Redesigning an antibody Fv against a Sphingomonas peptidase inhibitor I78 family protein

The target, a peptidase inhibitor I78 family protein from Sphingomonas, or possibly one domain of it: MTTVATYGLTAAAMIAALAGCATTPPPREPAGPCRVDEAVRMRYVGTRFRLPMRDEMRYATDSRIARVIRPGDITTQDFREDRLNILVDDARRVEGLRCG

The starting antibody Fv: VH: QVQLQESGPELVKPGASVKISCKASGYTFIKDEISWVKQSNGKSLEWIGIIDMLNGKTNYNQKFKGKATLTVDQASSTAYMQLNSLTSEDSAVYYCVREGSGEPKEDYWGQGTTLTVSS VL: DIVLTQSPSSIYASLGERVTLTCKASQDIDDELNWFQQKPGKSPKTLIYRASILIDGVPSRFSGGGSGQDYSLTISSLEFEDIGIYYCLQEAYNSDTFGGGTRLEIK

Here is the predicted structure of the unmutated complex.
């Protein structure tokens, strides 16, 4: 079983090997439970939020789903162990990451 | 009141470089970013890039990498954009734009700096 | 890069008329779309943030809507001061991009 991040596409072979339609297998789809470690927080918190980061952070936290919470958003008060909450502040920066 | 004051108009020769300034005033410095926008022919708008006023981190439109260099002088709350190897295609109005936190969200554009590249 | 296609390119409308401008993105931008107005001889000014949020001080006759790839700006009753060029901007991806603009004139 092979997990390949987008940076694992390689100088070694991917486009040339892809001439035969060989492709890097998709990463394993995250299923939870969501886990946010300090390495992930250090990588993303304080950075400007862009839409591709939602899926990046979902994979990095092993989350099946992710939601972006912006100022003034009304959200459910439930807890989902497989969900990442990405809190974004008024300046469009990632303010925090929480499982639930 | 937040104000962005850009440096005055520039008339330069092809091949030269120019440095446009954008002085920010009238706010508490926190998560502010300054973006830069090119307006050609009085209409066409292009995003050049953005700089974090606190730490100087930049993100560029790929089209402008090598053409534009964004810097900041935090002590004077001034952002700079240097444009290199100027050609007539660089003749435009250049705006700085405040990106930051606030309640309510406020949008501030500089008055624009007209650059004319003429032989 | 995300392409924003604005239509129409020009509008000639009468005072008091309802005017609708559109902005279509080449892919989903999840409401990360702003609307700007540029009056003749002036710097651009933001009207609408995140597709539908009216900036403080902007007249209530302006409204924004849409989702996904399809967005609109509506002026419920056109006034003379509304003359200018209107732009959309997407901020969802690593490079921001502008639409080509819609010029609004009074007939």
């Amino acid at each position: 079983m092979t997990t390949v991040a987008t940076y694992g596409l390689t100088a070694a072979a991917m486009i040339a090997a892809l001439a035969g339609c060989a492709t890097t297998p998709p990463p394993r789809e995250p299923a939870g439970p969501c886990r946010v470690d300090e390495a992930v927080r250090m990588r993303y918190v304080g950075t400007r939020f862009r839409l591709p980061m939602r899926d990046e952070m979902r994979y990095a936290t092993d989350s099946r789903i992710a939601r972006v919470i912006r100022p003034g958003d009304i959200t459910t008060q439930d807890f989902r162990e497989d969900r990442l909450n990405i809190l974004v502040d008024d300046a469009r920066r990632v303010e925090g990451l929480r499982c639930g | 009141q937040v104000q962005l004051q850009e440096s005055g108009p520039e008339l330069v020769k092809p091949g030269a470089s120019v440095k446009i300034s954008c002085k920010a005033s009238g706010y508490t410095f926190i998560k502010d970013e300054i973006s830069w926008v090119k307006q050609s022919n009085g209409k066409s708008l292009e995003w050049i890039g953005i700089i974090d006023m606190l730490n100087g981190k930049t993100n560029y439109n790929q089209k402008f990498k090598g053409k534009a260099t964004l810097t900041v002088d935090q002590a004077s709350s001034t952002a700079y954009m240097q444009l290199n190897s100027l050609t007539s295609e660089d003749s435009a109005v250049y705006y700085c734009v405040r990106e930051g936190s606030g309640e309510p969200k406020e949008d501030y554009w500089g008055q624009g700096t007209t650059l004319t590249v003429s032989s | 890069d995300i392409v924003l296609t604005q239509s129409p390119s020009s509008i000639y409308a009468s005072l008091g008329e309802r005017v609708t401008l559109t902005c279509k993105a080449s892919q989903d931008i999840d409401d990360e779309l702003n609307w700007f107005q540029q009056k003749p001889g002036k710097s651009p000014k933001t009207l609408i943030y995140r597709a539908s949020i009216l900036i403080d001080g902007v007249p209530s006759r302006f409204s924004g809507g849409g989702s996904g790839q399809d967005y609109s700006l509506t002026i419920s009753s056109l006034e003379f001061e509304d003359i200018g060029i209107y732009y959309c901007l997407q901020e969802a991806y690593n490079s921001d991009t502008f639409g080509g603009g819609t010029r609004l004139e009074i007939k």

The target site was rich in arginine. It included Arg48, Arg50 and Arg70 in loops, Arg54 in a helix, and Arg92 and Arg93 in a strand, alongside helical Leu51 and Pro52 and a loop bearing Asp90 and Ala91. The starting antibody met the arginines mostly with acidic side chains, while its light chain packed against Leu51 and Pro52.

All structures and binding effects described here were computed, not measured. Residues are numbered sequentially along each chain, without an antibody numbering scheme. Each variant was built on and compared with the incumbent, the best design up to that point.

1. Heavy-chain T28N and E33L, both in CDR-H1, together reduced predicted binding. Thr28 had made no steady contact, whereas Glu33 had formed salt bridges with target Arg48 and Arg93. Leucine may have offered too little in exchange for that pairing, but the variant could not be placed reliably on the target, and neither replacement was tested alone.

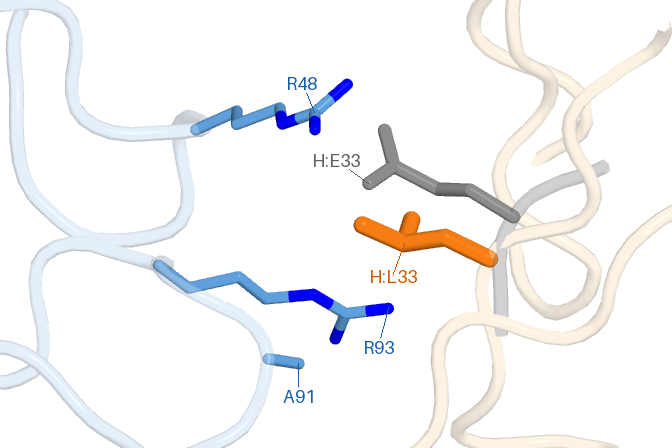
Heavy-chain E33L beside target Arg48, Ala91 and Arg93, with the old side chain gray, the new one orange and target residues blue. Here and below, any dashes link polar atoms that lie close in one sampled model; a bond that most other predictions lack is treated as absent in the text.

2. With heavy-chain E99I in CDR-H3 and light-chain E91P in CDR-L3, predicted binding was essentially unchanged. Ile99 lost the glutamate's salt bridge to target Arg48. Pro91 gave up salt bridges to target Arg48 and Arg92, yet kept the backbone hydrogen bonds with Arg50 and Arg92 and the packing on Arg92. These charges appeared dispensable, perhaps because other acidic residues still served the same arginines. The starting design remained the incumbent.

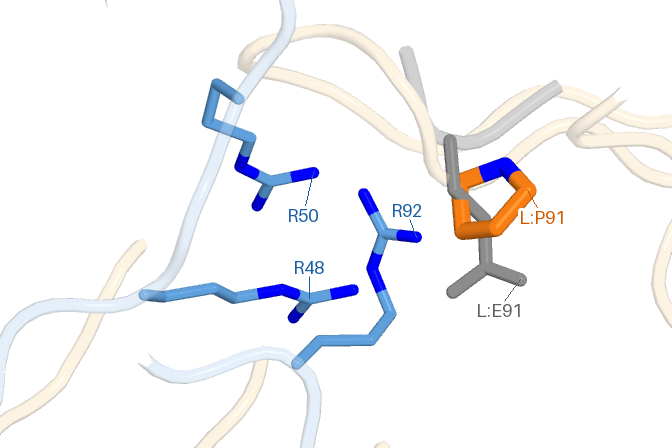
Light-chain E91P with target Arg48, Arg50 and Arg92.

3. A variant combining heavy-chain G102Y with light-chain D30G and E32P was predicted to bind far worse. In CDR-H3, Gly102 had only grazed target Asp90. In CDR-L1, Asp30 had packed on target Leu51 and paired with Arg54, while Glu32 had paired with Arg70 and Arg92. No dependable pose emerged. Removing both acids while changing the loop's flexibility was a plausible cause, although the tyrosine may also have contributed.

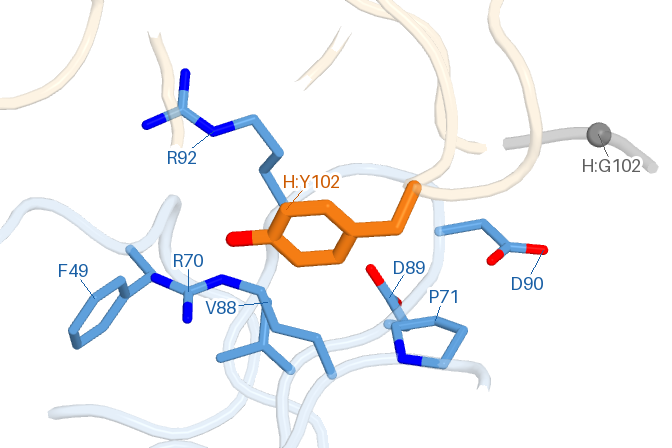
Heavy-chain G102Y, with the variant laid onto the earlier design's pose, near target Phe49, Arg70, Pro71, Asp90 and Arg92.

4. Heavy-chain I50L and light-chain D28E left predicted binding about the same. In CDR-H2, Leu50 packed on target Arg48, which isoleucine had only brushed. In CDR-L1, Glu28 stayed as marginal to target Leu51 as the aspartate had been. Both replacements preserved side-chain character, and neither was kept.

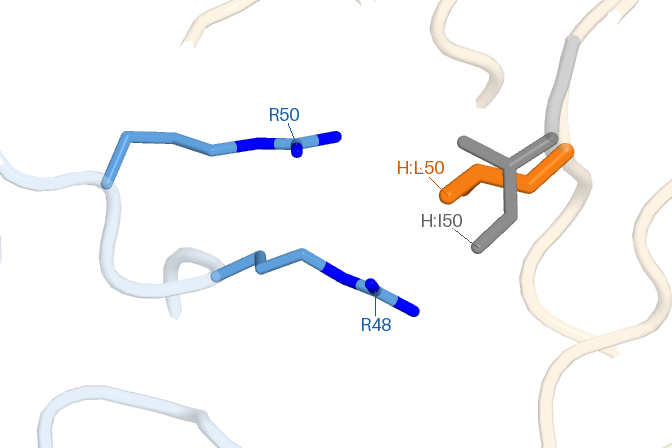
Heavy-chain I50L with target Arg48 and Arg50.

5. Heavy-chain G100K made no appreciable difference to predicted binding. This CDR-H3 glycine had lain at the fringe of target Asp90 and Ala91. Lysine could in principle have paired with the aspartate, but it found no lasting contact, and the incumbent stood.

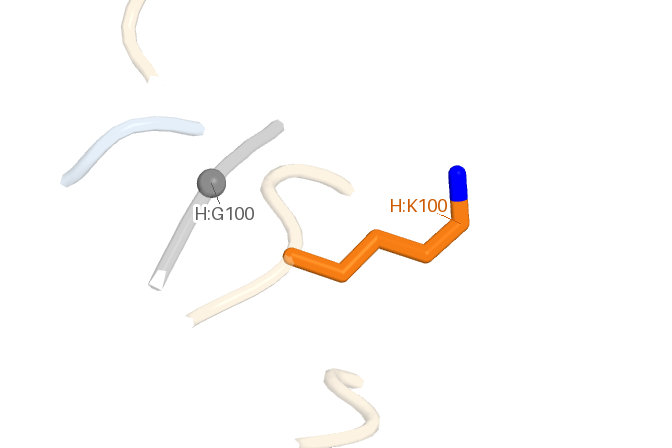
Heavy-chain G100K, with the old binder laid onto the new pose and no target residue close enough to draw.

6. Predicted binding was also unchanged by heavy-chain G102R. The arginine replaced a faint contact with target Asp90 and gained no steady partner. Elsewhere, heavy-chain Glu103 came near the like charge of Asp90, and light-chain Asp30 lost its salt bridge to target Arg54. Position 102 apparently accepted a long side chain without profiting from it, so glycine stayed.

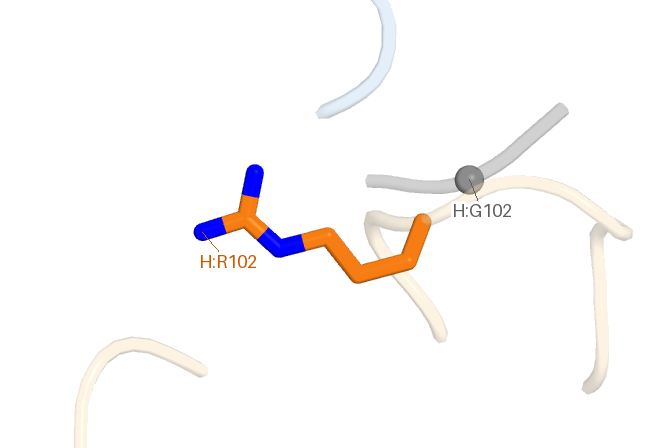
Heavy-chain G102R, with no target residue close enough to draw.

7. Heavy-chain E33F and E103R together improved predicted binding. Phe33 exchanged salt bridges with target Arg48 and Arg93 for packing on both, and on Ala91. An aromatic face can lie against arginine in a way that leucine cannot, which might explain the contrast with variant 1. In CDR-H3, Glu103 had lacked a steady partner, but Arg103 formed a salt bridge with target Asp90, hydrogen-bonded to the Pro71 backbone and packed on both residues. Heavy-chain Ile50 also packed on target Arg48, and heavy-chain Lys105 hydrogen-bonded to the Asp90 backbone, while heavy-chain Lys31 lost its salt bridge to target Asp89. The credit could not be divided, and both replacements entered the new incumbent.

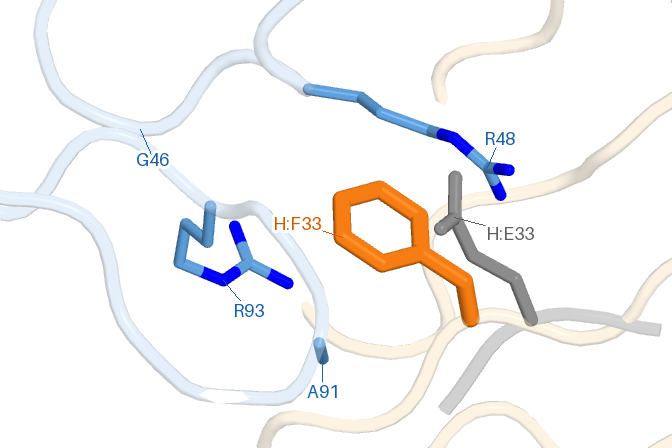
Heavy-chain E33F with target Gly46, Arg48, Ala91 and Arg93.

8. Heavy-chain K31R and S101A with light-chain E91P were predicted to boost binding. In CDR-H1, Lys31 had scarcely reached target Arg93. Arg31 made a backbone hydrogen bond with it, despite their like charges, and a salt bridge with target Asp89. In CDR-H3, Ser101 had packed on Asp89, whereas Ala101 packed on target Asp90 and Arg92 and made a backbone-to-backbone hydrogen bond with Asp90. Pro91 traded the glutamate's contacts for a backbone hydrogen bond with target Arg48. Heavy-chain Arg98 gained a salt bridge to Asp90, and light-chain Arg50 one to target Asp73, though some contacts from variant 7 lapsed. Better pairing with the target's acids may have helped. All three replacements were carried forward, their individual effects unresolved.

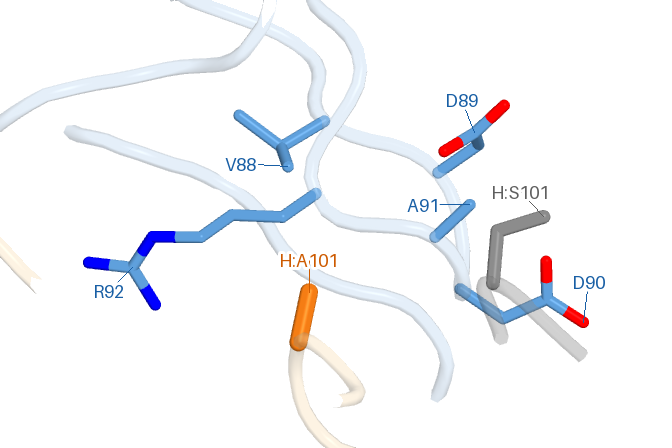
Heavy-chain S101A, with the old binder laid onto the new pose, near target Asp89, Asp90, Ala91 and Arg92.

9. Predicted binding fell sharply with heavy-chain E99W and A101S plus light-chain N94D. Glu99 had paired with target Arg48, Ala101 had lain against Asp90 and Arg92, and Asn94 in CDR-L3 had made a backbone hydrogen bond with target Arg50. The variant had no convincing pose. Since isoleucine had been tolerated at 99 and serine had occupied 101 before, tryptophan's bulk was the likeliest, though unproven, cause.

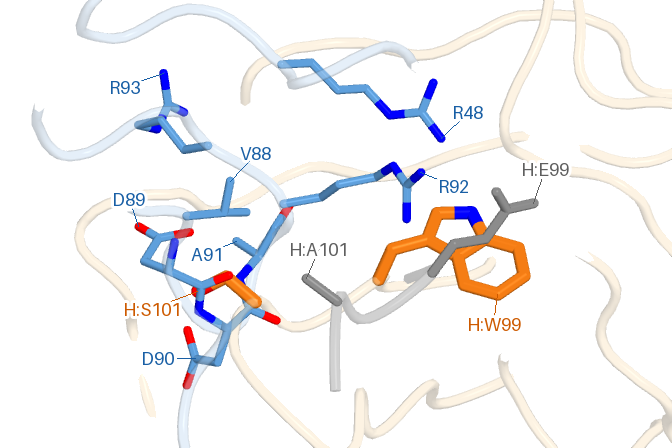
Heavy-chain A101S and E99W, with the variant laid onto the earlier design's pose, near target Arg48, Asp90, Arg92 and Arg93.

10. The pair of heavy-chain D52S and light-chain D96E was predicted to diminish binding. In CDR-H2, Ser52 hardly touched target Arg93, with which the aspartate had formed a salt bridge. In CDR-L3, Glu96 preserved the salt bridge to target Arg48. Heavy-chain Arg98 and light-chain Arg50 also lost their links to target Asp90 and Asp73, respectively. Leaving Arg93 without its acidic partner seemed the more direct explanation, although D52S was not isolated.

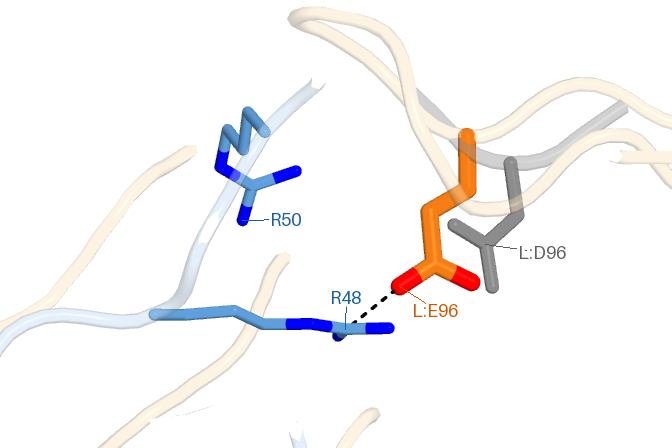
Light-chain D96E with target Arg48 and Arg50.

11. Light-chain S95P alone improved predicted binding. Serine and proline both sat at the edge of target Arg50, so direct contact did not explain the gain. Proline restricts the backbone and may have steadied CDR-L3, where Asn94 gained a hydrogen bond to target Arg50 and Pro91 regained a backbone one. Heavy-chain Arg31 also gained a salt bridge with target Glu95, while heavy-chain Arg98 and Ala101 lost their polar contacts with Asp90. This variant became the incumbent.

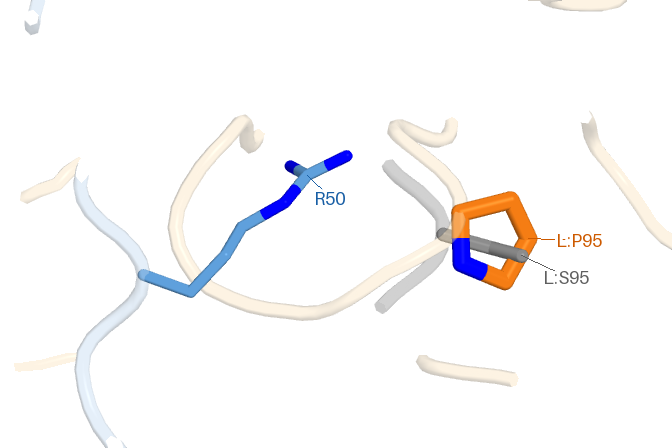
Light-chain S95P beside target Arg50.

12. After heavy-chain K105L, predicted binding was much as before. Both side chains packed on target Asp90 from CDR-H3, suggesting that this contact did not depend on a positive charge. Lysine was retained.

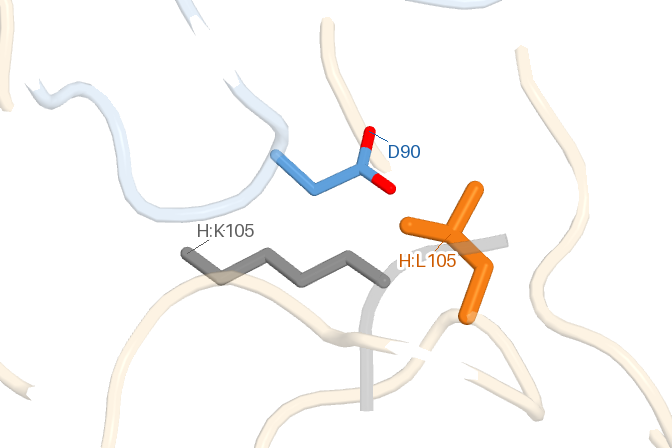
Heavy-chain K105L beside target Asp90.

13. Light-chain N94D left predicted binding unchanged. Aspartate still packed on target Arg50 and turned the hydrogen bond into a salt bridge. That arginine already paired with light-chain Asp96, so another charge may have added little. The replacement was not kept, but its neutrality argued against it having caused the drop in variant 9.

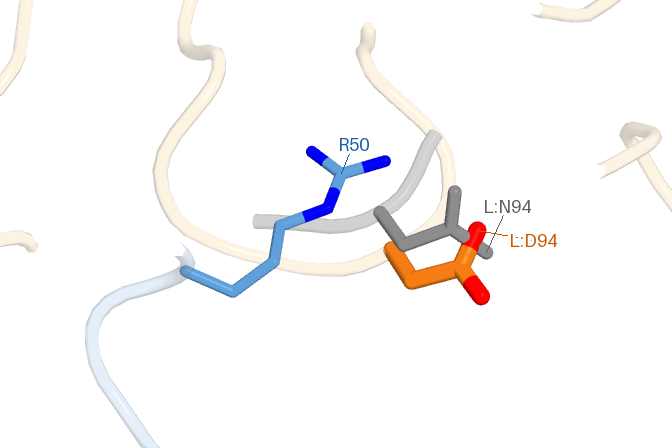
Light-chain N94D beside target Arg50.

14. Light-chain I29V was predicted to bind about as well as the incumbent, which stayed in place. Either CDR-L1 side chain only skimmed target Leu51, so removing a methyl group altered little at the interface.

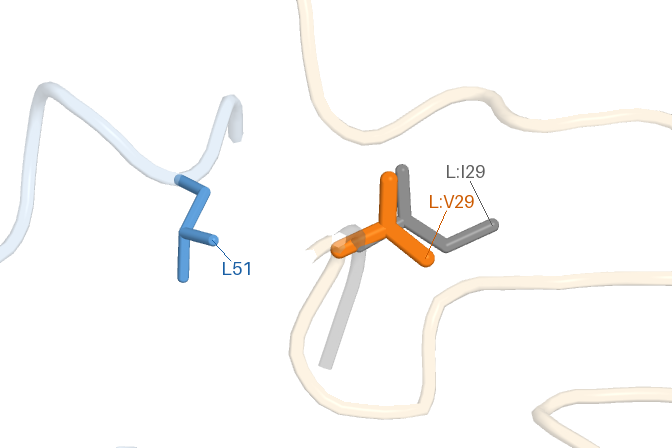
Light-chain I29V beside target Leu51.

15. Heavy-chain G102L with light-chain P95E and D96T reduced predicted binding. Leu102 gained packing on target Pro71 and a backbone-to-backbone hydrogen bond with Asp90, and heavy-chain Arg103 paired with Asp90 again. However, Glu95 in the light chain made no steady contact, and Thr96 lost the aspartate's salt bridges to target Arg48 and Arg50. Light-chain Pro91 also lost its hydrogen bond with target Arg50, and heavy-chain Arg31 its salt bridge with target Glu95. Disruption of CDR-L3 probably outweighed the CDR-H3 gains.

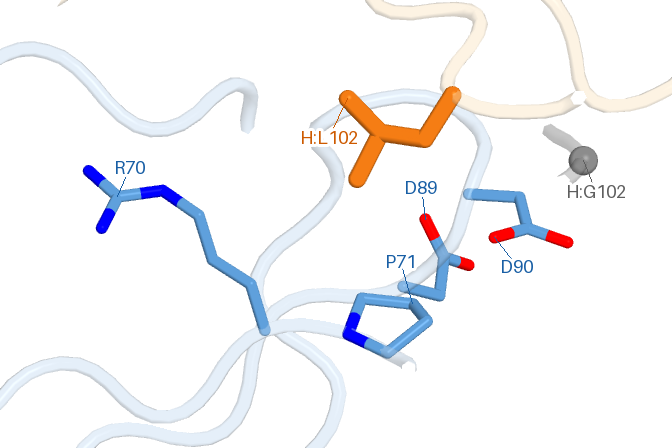
Heavy-chain G102L, with the old binder laid onto the new pose, near target Arg70, Pro71, Asp89 and Asp90.

The best design overall was variant 11, which carried heavy-chain K31R, E33F, S101A and E103R and light-chain E91P and S95P. It was predicted to bind far better than the starting antibody, with a confidently modelled interface.

Its sequence: VH: QVQLQESGPELVKPGASVKISCKASGYTFIRDFISWVKQSNGKSLEWIGIIDMLNGKTNYNQKFKGKATLTVDQASSTAYMQLNSLTSEDSAVYYCVREGAGRPKEDYWGQGTTLTVSS VL: DIVLTQSPSSIYASLGERVTLTCKASQDIDDELNWFQQKPGKSPKTLIYRASILIDGVPSRFSGGGSGQDYSLTISSLEFEDIGIYYCLQPAYNPDTFGGGTRLEIK

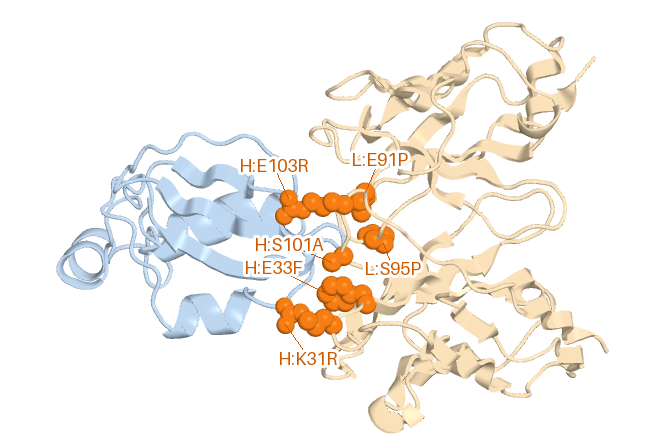
The final complex, with the target pale blue, the binder pale orange and side chains that differ from the start shown as orange spheres.

Overall, the predictions favored meeting this target's arginines with both acids and packing. The acids to preserve were heavy-chain Asp52 for target Arg93, light-chain Asp96 for Arg48 and Arg50, and light-chain Asp30 and Glu32 for Arg54, Arg70 and Arg92, although each was replaced only alongside other changes. Packing came from an aromatic side chain at heavy-chain 33 against target Arg48 and Arg93, and from light-chain Ala92 and Tyr93 against the Leu51–Pro52 patch. Arginine at heavy-chain 31 suited the target's nearby acids, while CDR-H3 contacts around Asp90 shifted between models and looked less dependable.

Proline at light-chain 95 was the only replacement predicted to improve binding on its own, and proline also fitted at light-chain 91. The predictions discouraged stripping the acids from CDR-L1, heavy-chain 52 or light-chain 96 and, more tentatively, placing leucine at heavy-chain 33 or tryptophan at heavy-chain 99. Extra charges at heavy-chain 100 and 102 or light-chain 94 brought no predicted benefit.